# Working through substitutions in a nanobody against a Corynebacterium phosphopantetheine-binding protein

The surface this nanobody covered was a mostly helical face of a phosphopantetheine-binding protein from Corynebacterium, where exposed hydrophobic side chains lay among polar and acidic ones. All structures and outcomes here were computed rather than measured, so read every binding effect as a prediction.

Target sequence: MTEENAVNNHTNEPQLTRESMKAGVGKIMNIPADQVEENESLVDQGLDSLRLVTLIEEWRTDGADIDFHAFLEADTLNEWYELLHI

Starting nanobody: QVQLQESGGGLVQAGGSLRLSCTASGRNFRVLLAGWFRQAPGKEREFVATVLFGTGITDYADSVKGRFTISRDNAKNTVYLQMNSLKPEDTAVYYCAAWIQDLNNPSRADWYWGQGTQVTVSS

Here is the predicted structure of the unmutated complex.
């Protein structure tokens, strides 16, 4: 079982990138992606709890292996990147 | 299986107060976020308030800010809604909802919903 997983590389398909995650946050907040601050609190930038859950569920449906507890404890996009090792 | 059980609804005069409670029960789960939604007859269900169970961060609909307070008790898997200064337009069925992680499969979480409790505010 573990050795079969060694054949699976990391995270190329389907997967999130810093660019796509930043764009996703911008889209759900109705702001341009380049106005999303990666080192500032997502909640302070206006990402309310329902939009947050919606975004995370969308990414999981796209195949991302997200630890929801860890993601909800994080405060910034950069922390999410670290949890995903990207 | 996880179940949500609500209590505390009822009839109250305008200006009055009610306190709703909702408890999650089951096995091998963690409540990540919980809150309240409401639906008046002929209208769509609308967001009222949520709280993140880990951090305690809250969100409120503009229509209830300053009048409603959401809180939680992590140890009891319970979320509360203290409703003050009630108005007739607060009349609705109030639904508890929680986003709950499966501890046997931690990358999975789903919404669970209560059956609703009626709140009626008379003028």
């Amino acid at each position: 079982m573990t050795e079969e997983n060694a054949v699976n590389n990391h995270t190329n398909e389907p997967q999130l990138t810093r660019e796509s995650m930043k764009a996703g946050v911008g889209k759900i907040m109705n702001i341009p992606a380049d106005q999303v601050e990666e080192n500032e609190s997502l909640v302070d930038q206006g990402l309310d709890s329902l939009r947050l859950v919606t975004l995370i569920e969308e990414w999981r449906t796209d195949g991302a292996d997200i630890d929801f507890h860890a993601f909800l404890e994080a405060d910034t996009l950069n922390e999410w990147y670290e949890l995903l090792h990207i | 299986q996880v179940q949500l059980q609500e209590s505390g609804g009822g009839l109250v005069q305008a200006g009055g107060s009610l306190r709703l409670s909702c408890t999650a029960s089951g096995r091998n789960f963690r409540v990540l976020l919980a809150g309240w939604f409401r639906q008046a007859p002929g209208k769509e269900r609308e967001f009222v308030a949520t709280v993140l169970f880990g951090t305690g961060i809250t969100d409120y609909a503009d229509s209830v800010k300053g009048r409603f307070t959401i809180s939680r008790d992590n140890a009891k898997n319970t979320v509360y809604l203290q409703m003050n200064s009630l108005k007739p337009e607060d009349t609705a069925v109030y639904y508890c909802a929680a986003w709950i992680q499966d501890l046997n499969n931690p990358s999975r979480a789903d919404w669970y919903w209560g059956q609703g409790t009626q709140v009626t505010v008379s003028s």

Numbering runs sequentially along each chain, without an antibody scheme. Every substitution was made in the binder, on the current lead, which at first was the starting design.

## 1. G54D

The predicted effect of G54D on binding was unfavorable. G54, in CDR2, had only grazed the target's E73, and the aspartate variant could not be placed reliably on the target. A carboxylate beside a glutamate may have been repelled, or the loop may have needed glycine's flexibility.

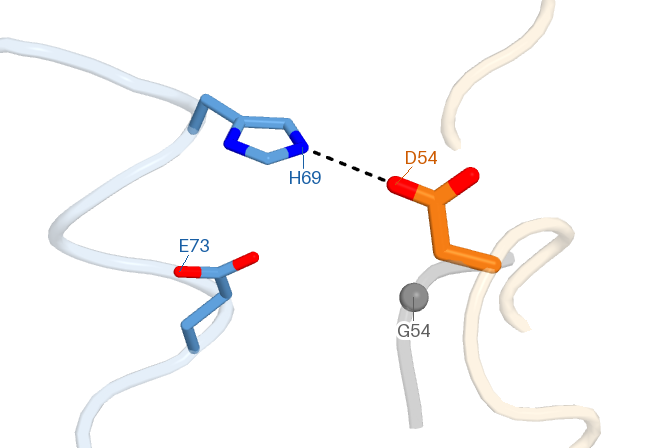
G54D near target H69 and E73, with the old side chain in gray, the new one in orange and target residues in blue. Each close-up shows one of several predicted models, with close polar atoms joined by dashes; the text counts only contacts that most of the models share.

## 2. W99S

With W99S, predicted binding went down. The CDR3 tryptophan had lain against the target's V53, I56, E57, F68 and L72 and hydrogen-bonded to E57. Serine gave no dependable model of the complex, probably because so small a side chain left that largely hydrophobic patch uncovered.

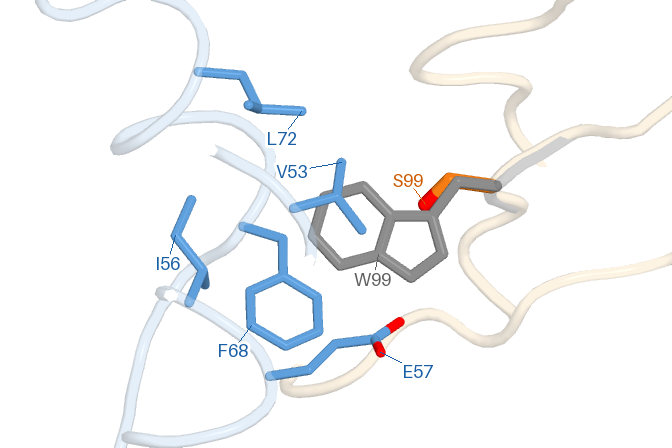
W99S overlaid on the earlier design's pose, with target V53, I56, E57, F68 and L72.

## 3. R30T + L33H

Where R30T + L33H was made, modeled affinity slipped. In CDR1, R30 had rested on the target's H69 and L33 on its S49; afterward, the binding pose was uncertain. Threonine has less reach than arginine and histidine is more polar than leucine, but the two effects could not be separated.

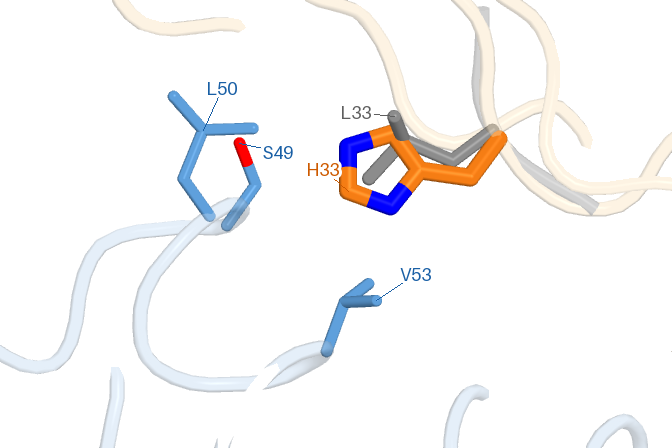
L33H superimposed on the earlier pose, near target S49, L50 and V53.

## 4. D59K

D59K yielded a binder expected to grip less firmly than the current lead. D59, in CDR2, had sat against the target's D48 and hydrogen-bonded to both the backbone and side chain of S49. Lysine looks like a natural partner for D48, yet no convincing pose emerged. It cannot accept hydrogen bonds as a carboxylate does, which likely mattered more than charge pairing.

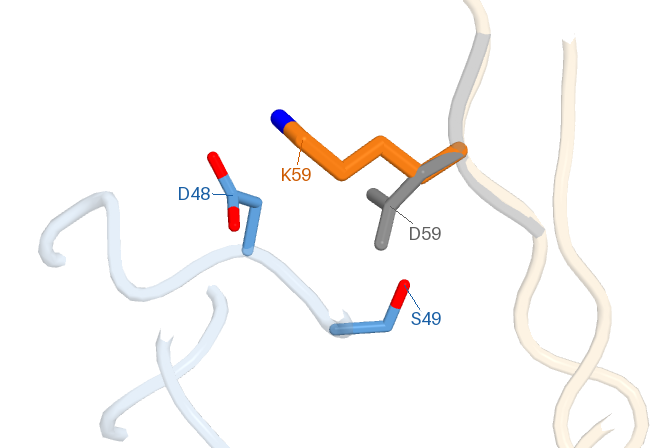
D59K placed on the earlier pose, beside target D48 and S49.

## 5. W99Y

Once W99Y went in, the current lead was outperformed by a wide margin in predicted binding. Tyrosine kept tryptophan's contacts with the target's V53, E57 and F68, including the E57 hydrogen bond, but gave up I56 and L72. The binder's T50 also lost its hydrogen bond to target S49. Those losses do not explain a gain, though a smaller ring may have seated more comfortably. W99Y was carried forward.

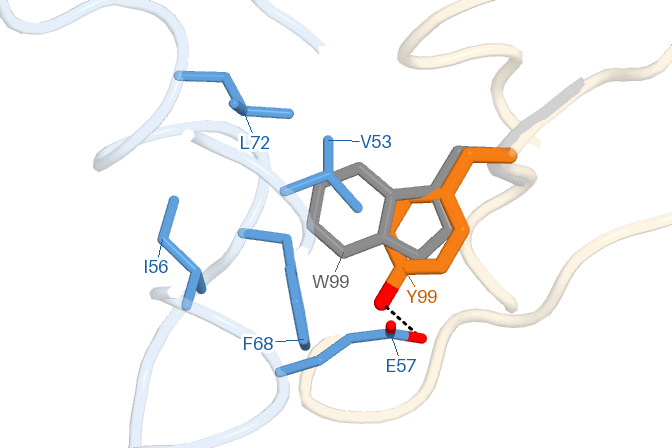
W99Y among target V53, I56, E57, F68 and L72.

## 6. Y99F

The computed effect of Y99F on binding was favorable. Removing the hydroxyl ended the hydrogen bond to the target's E57, while the ring stayed against V53, E57 and F68. That bond was evidently dispensable. Taken with serine, tyrosine and tryptophan, this suggested that the site suited a medium-sized hydrophobic ring. The F99 variant became the current lead.

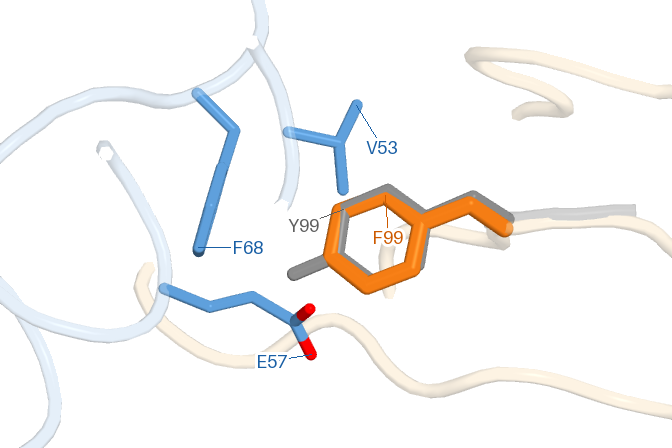
Y99F against target V53, E57 and F68.

## 7. A109K

With A109K, predicted binding fell sharply. The CDR3 alanine had tucked its methyl group against the target's F68, and the lysine variant found no trustworthy pose. A long, charged side chain probably lacked room there, and the target's nearby R60 may have repelled it.

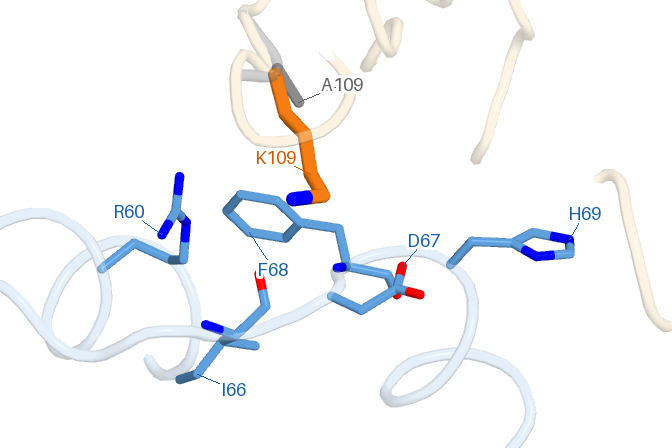
A109K overlaid on the earlier pose, with target R60, I66, D67, F68 and H69.

## 8. W111R

Where W111R was made, expected affinity dropped steeply. W111, in CDR3, had covered the target's L50 and V53, whereas arginine left the complex poorly defined. Any attraction to the target's E57 apparently could not make up for losing a broad ring over two aliphatic side chains.

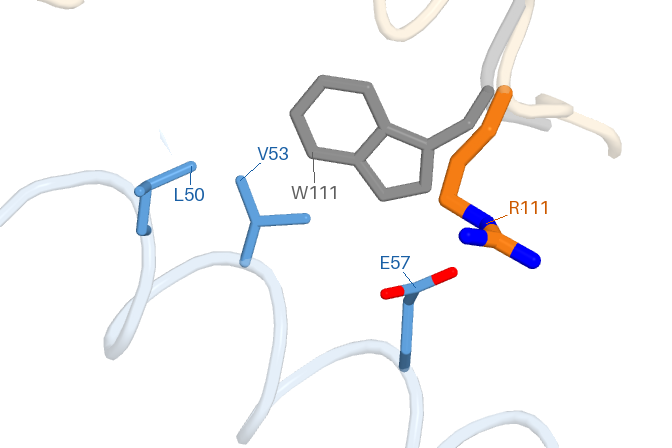
W111R superimposed on the earlier pose, near target L50, V53 and E57.

## 9. A109F + W111Y

A109F + W111Y yielded a binder predicted to hold far less firmly than the current lead. F109 kept alanine's contact with the target's F68 and added R60, but Y111 lost tryptophan's hold on L50 and only brushed V53 and E57. The binder's framework F37 also left target L50, while its I57 reached target V43. Crowding at 109 and thinner coverage at 111 were both plausible causes, and neither was tested alone.

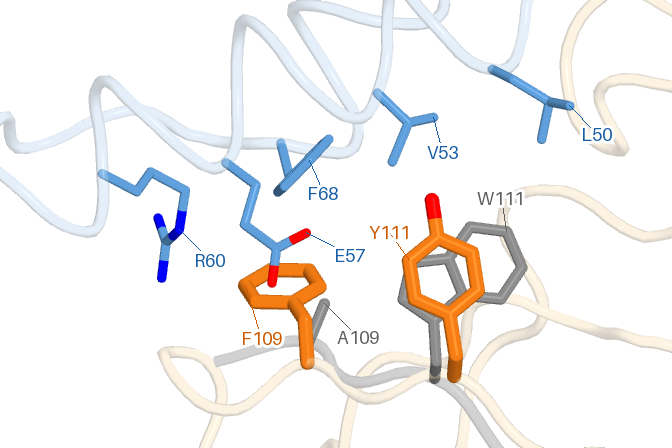
A109F + W111Y with target L50, V53, E57, R60 and F68.

## 10. L103P + R108D

Once L103P + R108D went in, the current lead was surpassed in modeled binding. Neither CDR3 position did much directly: 103 had no consistent target contact as leucine or proline, and 108 only skimmed the target's R60 as arginine or aspartate.

The new contacts appeared elsewhere. The binder's I57 met target V43, and its P106 settled against target D67 and formed a backbone-to-backbone hydrogen bond with F68. Proline may have stiffened the loop, and aspartate may have relieved repulsion from R60, but neither could be credited alone. Both were carried forward.

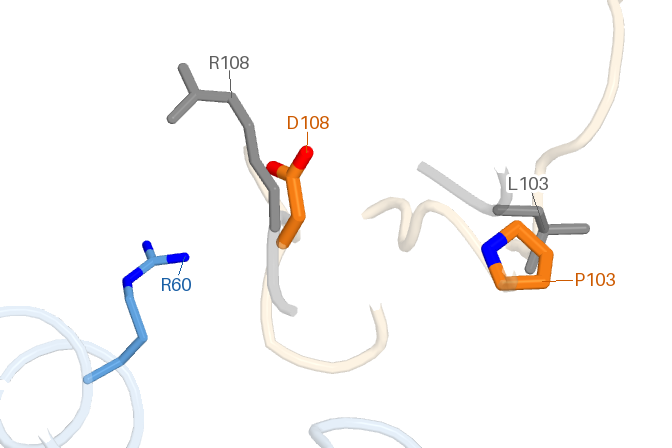
L103P + R108D, shown with target R60.

## 11. L32F

The predicted effect of L32F on binding was strongly unfavorable. L32, in CDR1, had nestled among the target's F68, H69 and L72; with phenylalanine, the model could not settle on a binding pose. Since both residues are hydrophobic, the likelier problem was a rigid ring too large for the space.

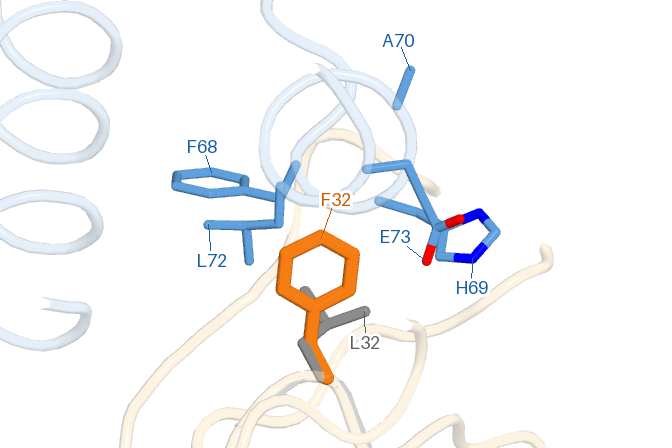
L32F placed on the earlier pose, among target F68, H69, A70, L72 and E73.

## 12. D59L

With D59L, computed binding went down a long way. Leucine touched the target's D48 and L50 but lost aspartate's hydrogen bonds to S49. The binder's T50 picked up a bond to S49, while its F37 came off L50 and its S107 lost a backbone hydrogen bond with target I66. As with lysine, the missing carboxylate seemed the best explanation.

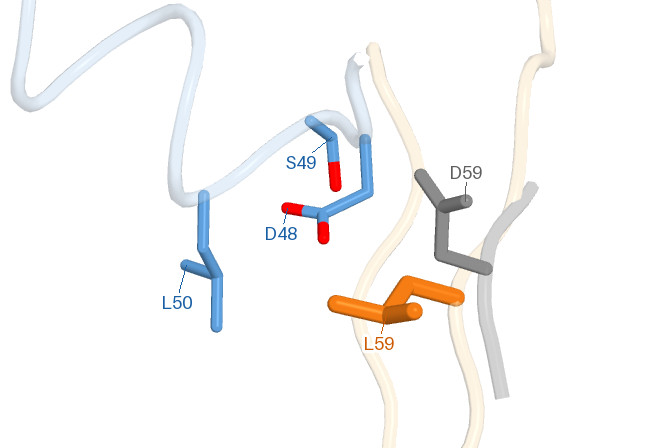
D59L beside target D48, S49 and L50.

## 13. L32S

Where L32S was made, predicted affinity sank markedly. Of leucine's target partners, F68, H69 and L72, serine kept only a glancing touch on L72. CDR3 contacts changed too: Q101 met target H69, and S107 traded its backbone hydrogen bonds with target R60 and I66 for a bond to D65. Underfilling this site appeared to unsettle the neighboring loop as well.

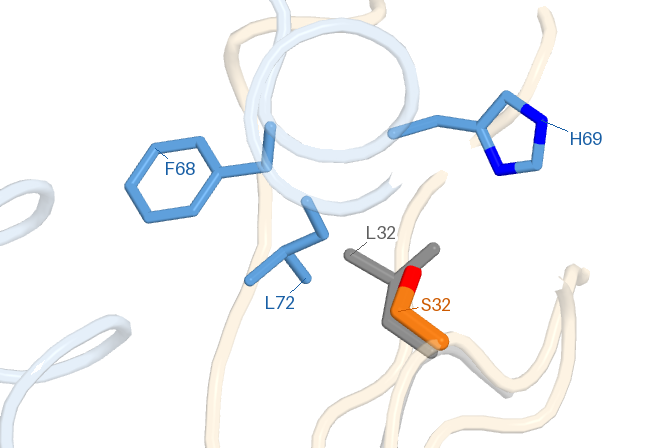
L32S near target F68, H69 and L72.

## 14. I57L + S107F

I57L + S107F yielded a binder expected to grip less tightly than the current lead. In CDR2, L57 met the target's V43 just as isoleucine had. In CDR3, F107 lay along target D65, I66 and D67, but the backbone hydrogen bonds to R60 and I66 disappeared. The binder's P106 also lost its bond to F68, and its L52 left S49. A bulky ring disrupting the backbone pairing seemed the likelier cause, although I57L could not be ruled out.

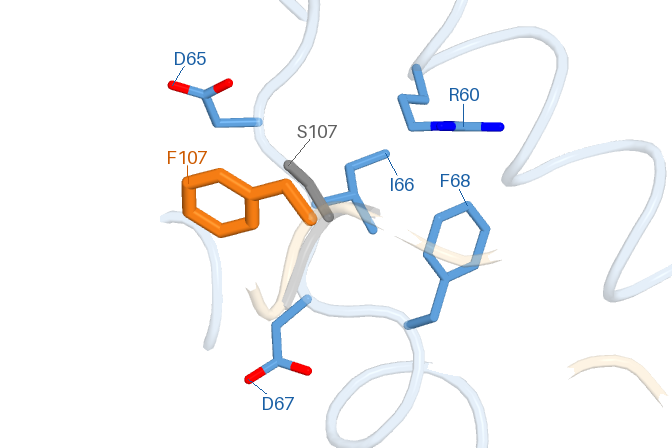
S107F alongside target R60, D65, I66, D67 and F68.

## 15. T50F

Once T50F went in, the current lead stayed far ahead in predicted binding. Threonine and phenylalanine at this CDR2 position both touched the target's L50, and the binder's L33 even gained a contact with target V53. The contacts did not explain the drop; the ring may have crowded an area already occupied by the binder's F37 and F47.

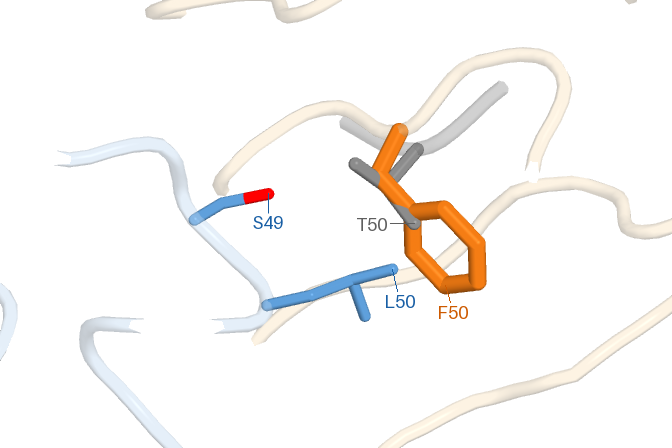
T50F next to target S49 and L50.

## 16. L32M

The modeled effect of L32M on binding was unfavorable. Methionine kept leucine's contacts with the target's H69 and L72 but missed F68. The setback was smaller than with phenylalanine or serine, consistent with a site that needed roughly leucine's size and preferred its branched shape.

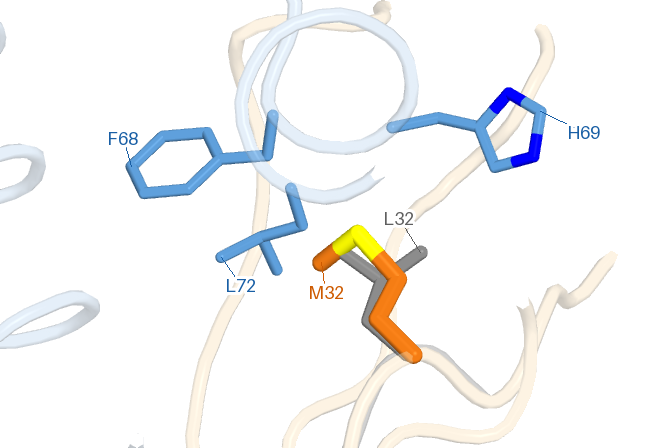
L32M among target F68, H69 and L72.

## 17. Q101Y

With Q101Y, predicted binding declined steeply. The CDR3 glutamine had hydrogen-bonded to the target's D67, whereas tyrosine leaned on H69 instead. The binder's P106 lost its contact with D67, S107 its backbone bond with I66, and T50 its contact with L50, though L33 gained target V53. Glutamine's amide may have helped hold CDR3 in register along the target.

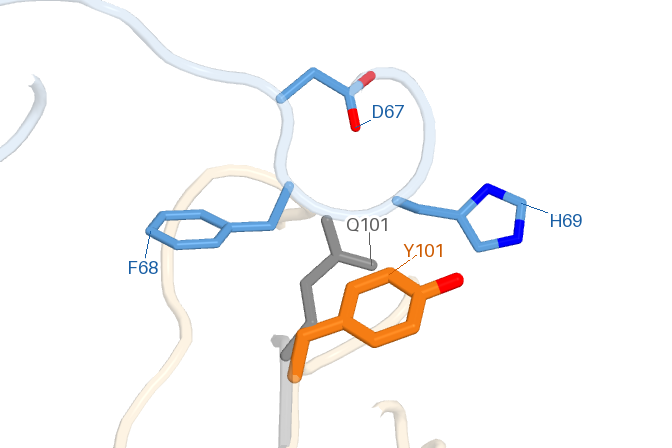
Q101Y near target D67, F68 and H69.

## What this target wants from a binder

The best design came from variant 10 and carried W99F + L103P + R108D. It was predicted to bind far better than the starting nanobody, with a confidently modeled interface.

Final sequence: QVQLQESGGGLVQAGGSLRLSCTASGRNFRVLLAGWFRQAPGKEREFVATVLFGTGITDYADSVKGRFTISRDNAKNTVYLQMNSLKPEDTAVYYCAAFIQDPNNPSDADWYWGQGTQVTVSS

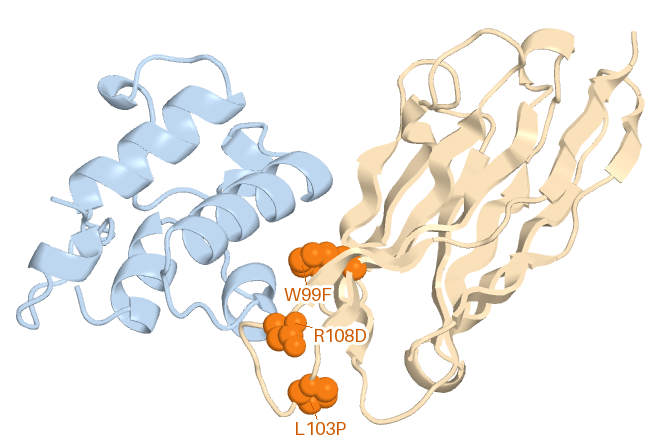
The whole final complex, with the target in pale blue, the binder in pale orange and side chains differing from the start as orange spheres.

The predictions favored closely sized hydrophobic side chains: phenylalanine at binder position 99 against target V53 and F68, leucine at 32 among F68, H69 and L72, and tryptophan at 111 over L50 and V53. Small residues were preferred at binder positions 50 and 109, while framework F37 and F47 helped cover target L50.

On the polar side, they favored the binder's D59 bonding to target S49 and its Q101 bonding to D67. Backbone hydrogen bonds from binder P106, S107 and A109 secured CDR3 to target F68, I66 and R60, and P103 and D108 were supported only as a pair. The binder's D110 remained near the like-charged target E57, an untested possible weakness.

The models argued against positive charges at binder positions 59, 109 and 111, an acid at 54, and serine at 32 or 99. They also disfavored new aromatic bulk at 32, 50 and 101, and possibly 107 and 109, where fit and existing hydrogen bonds seemed to count for more than added surface.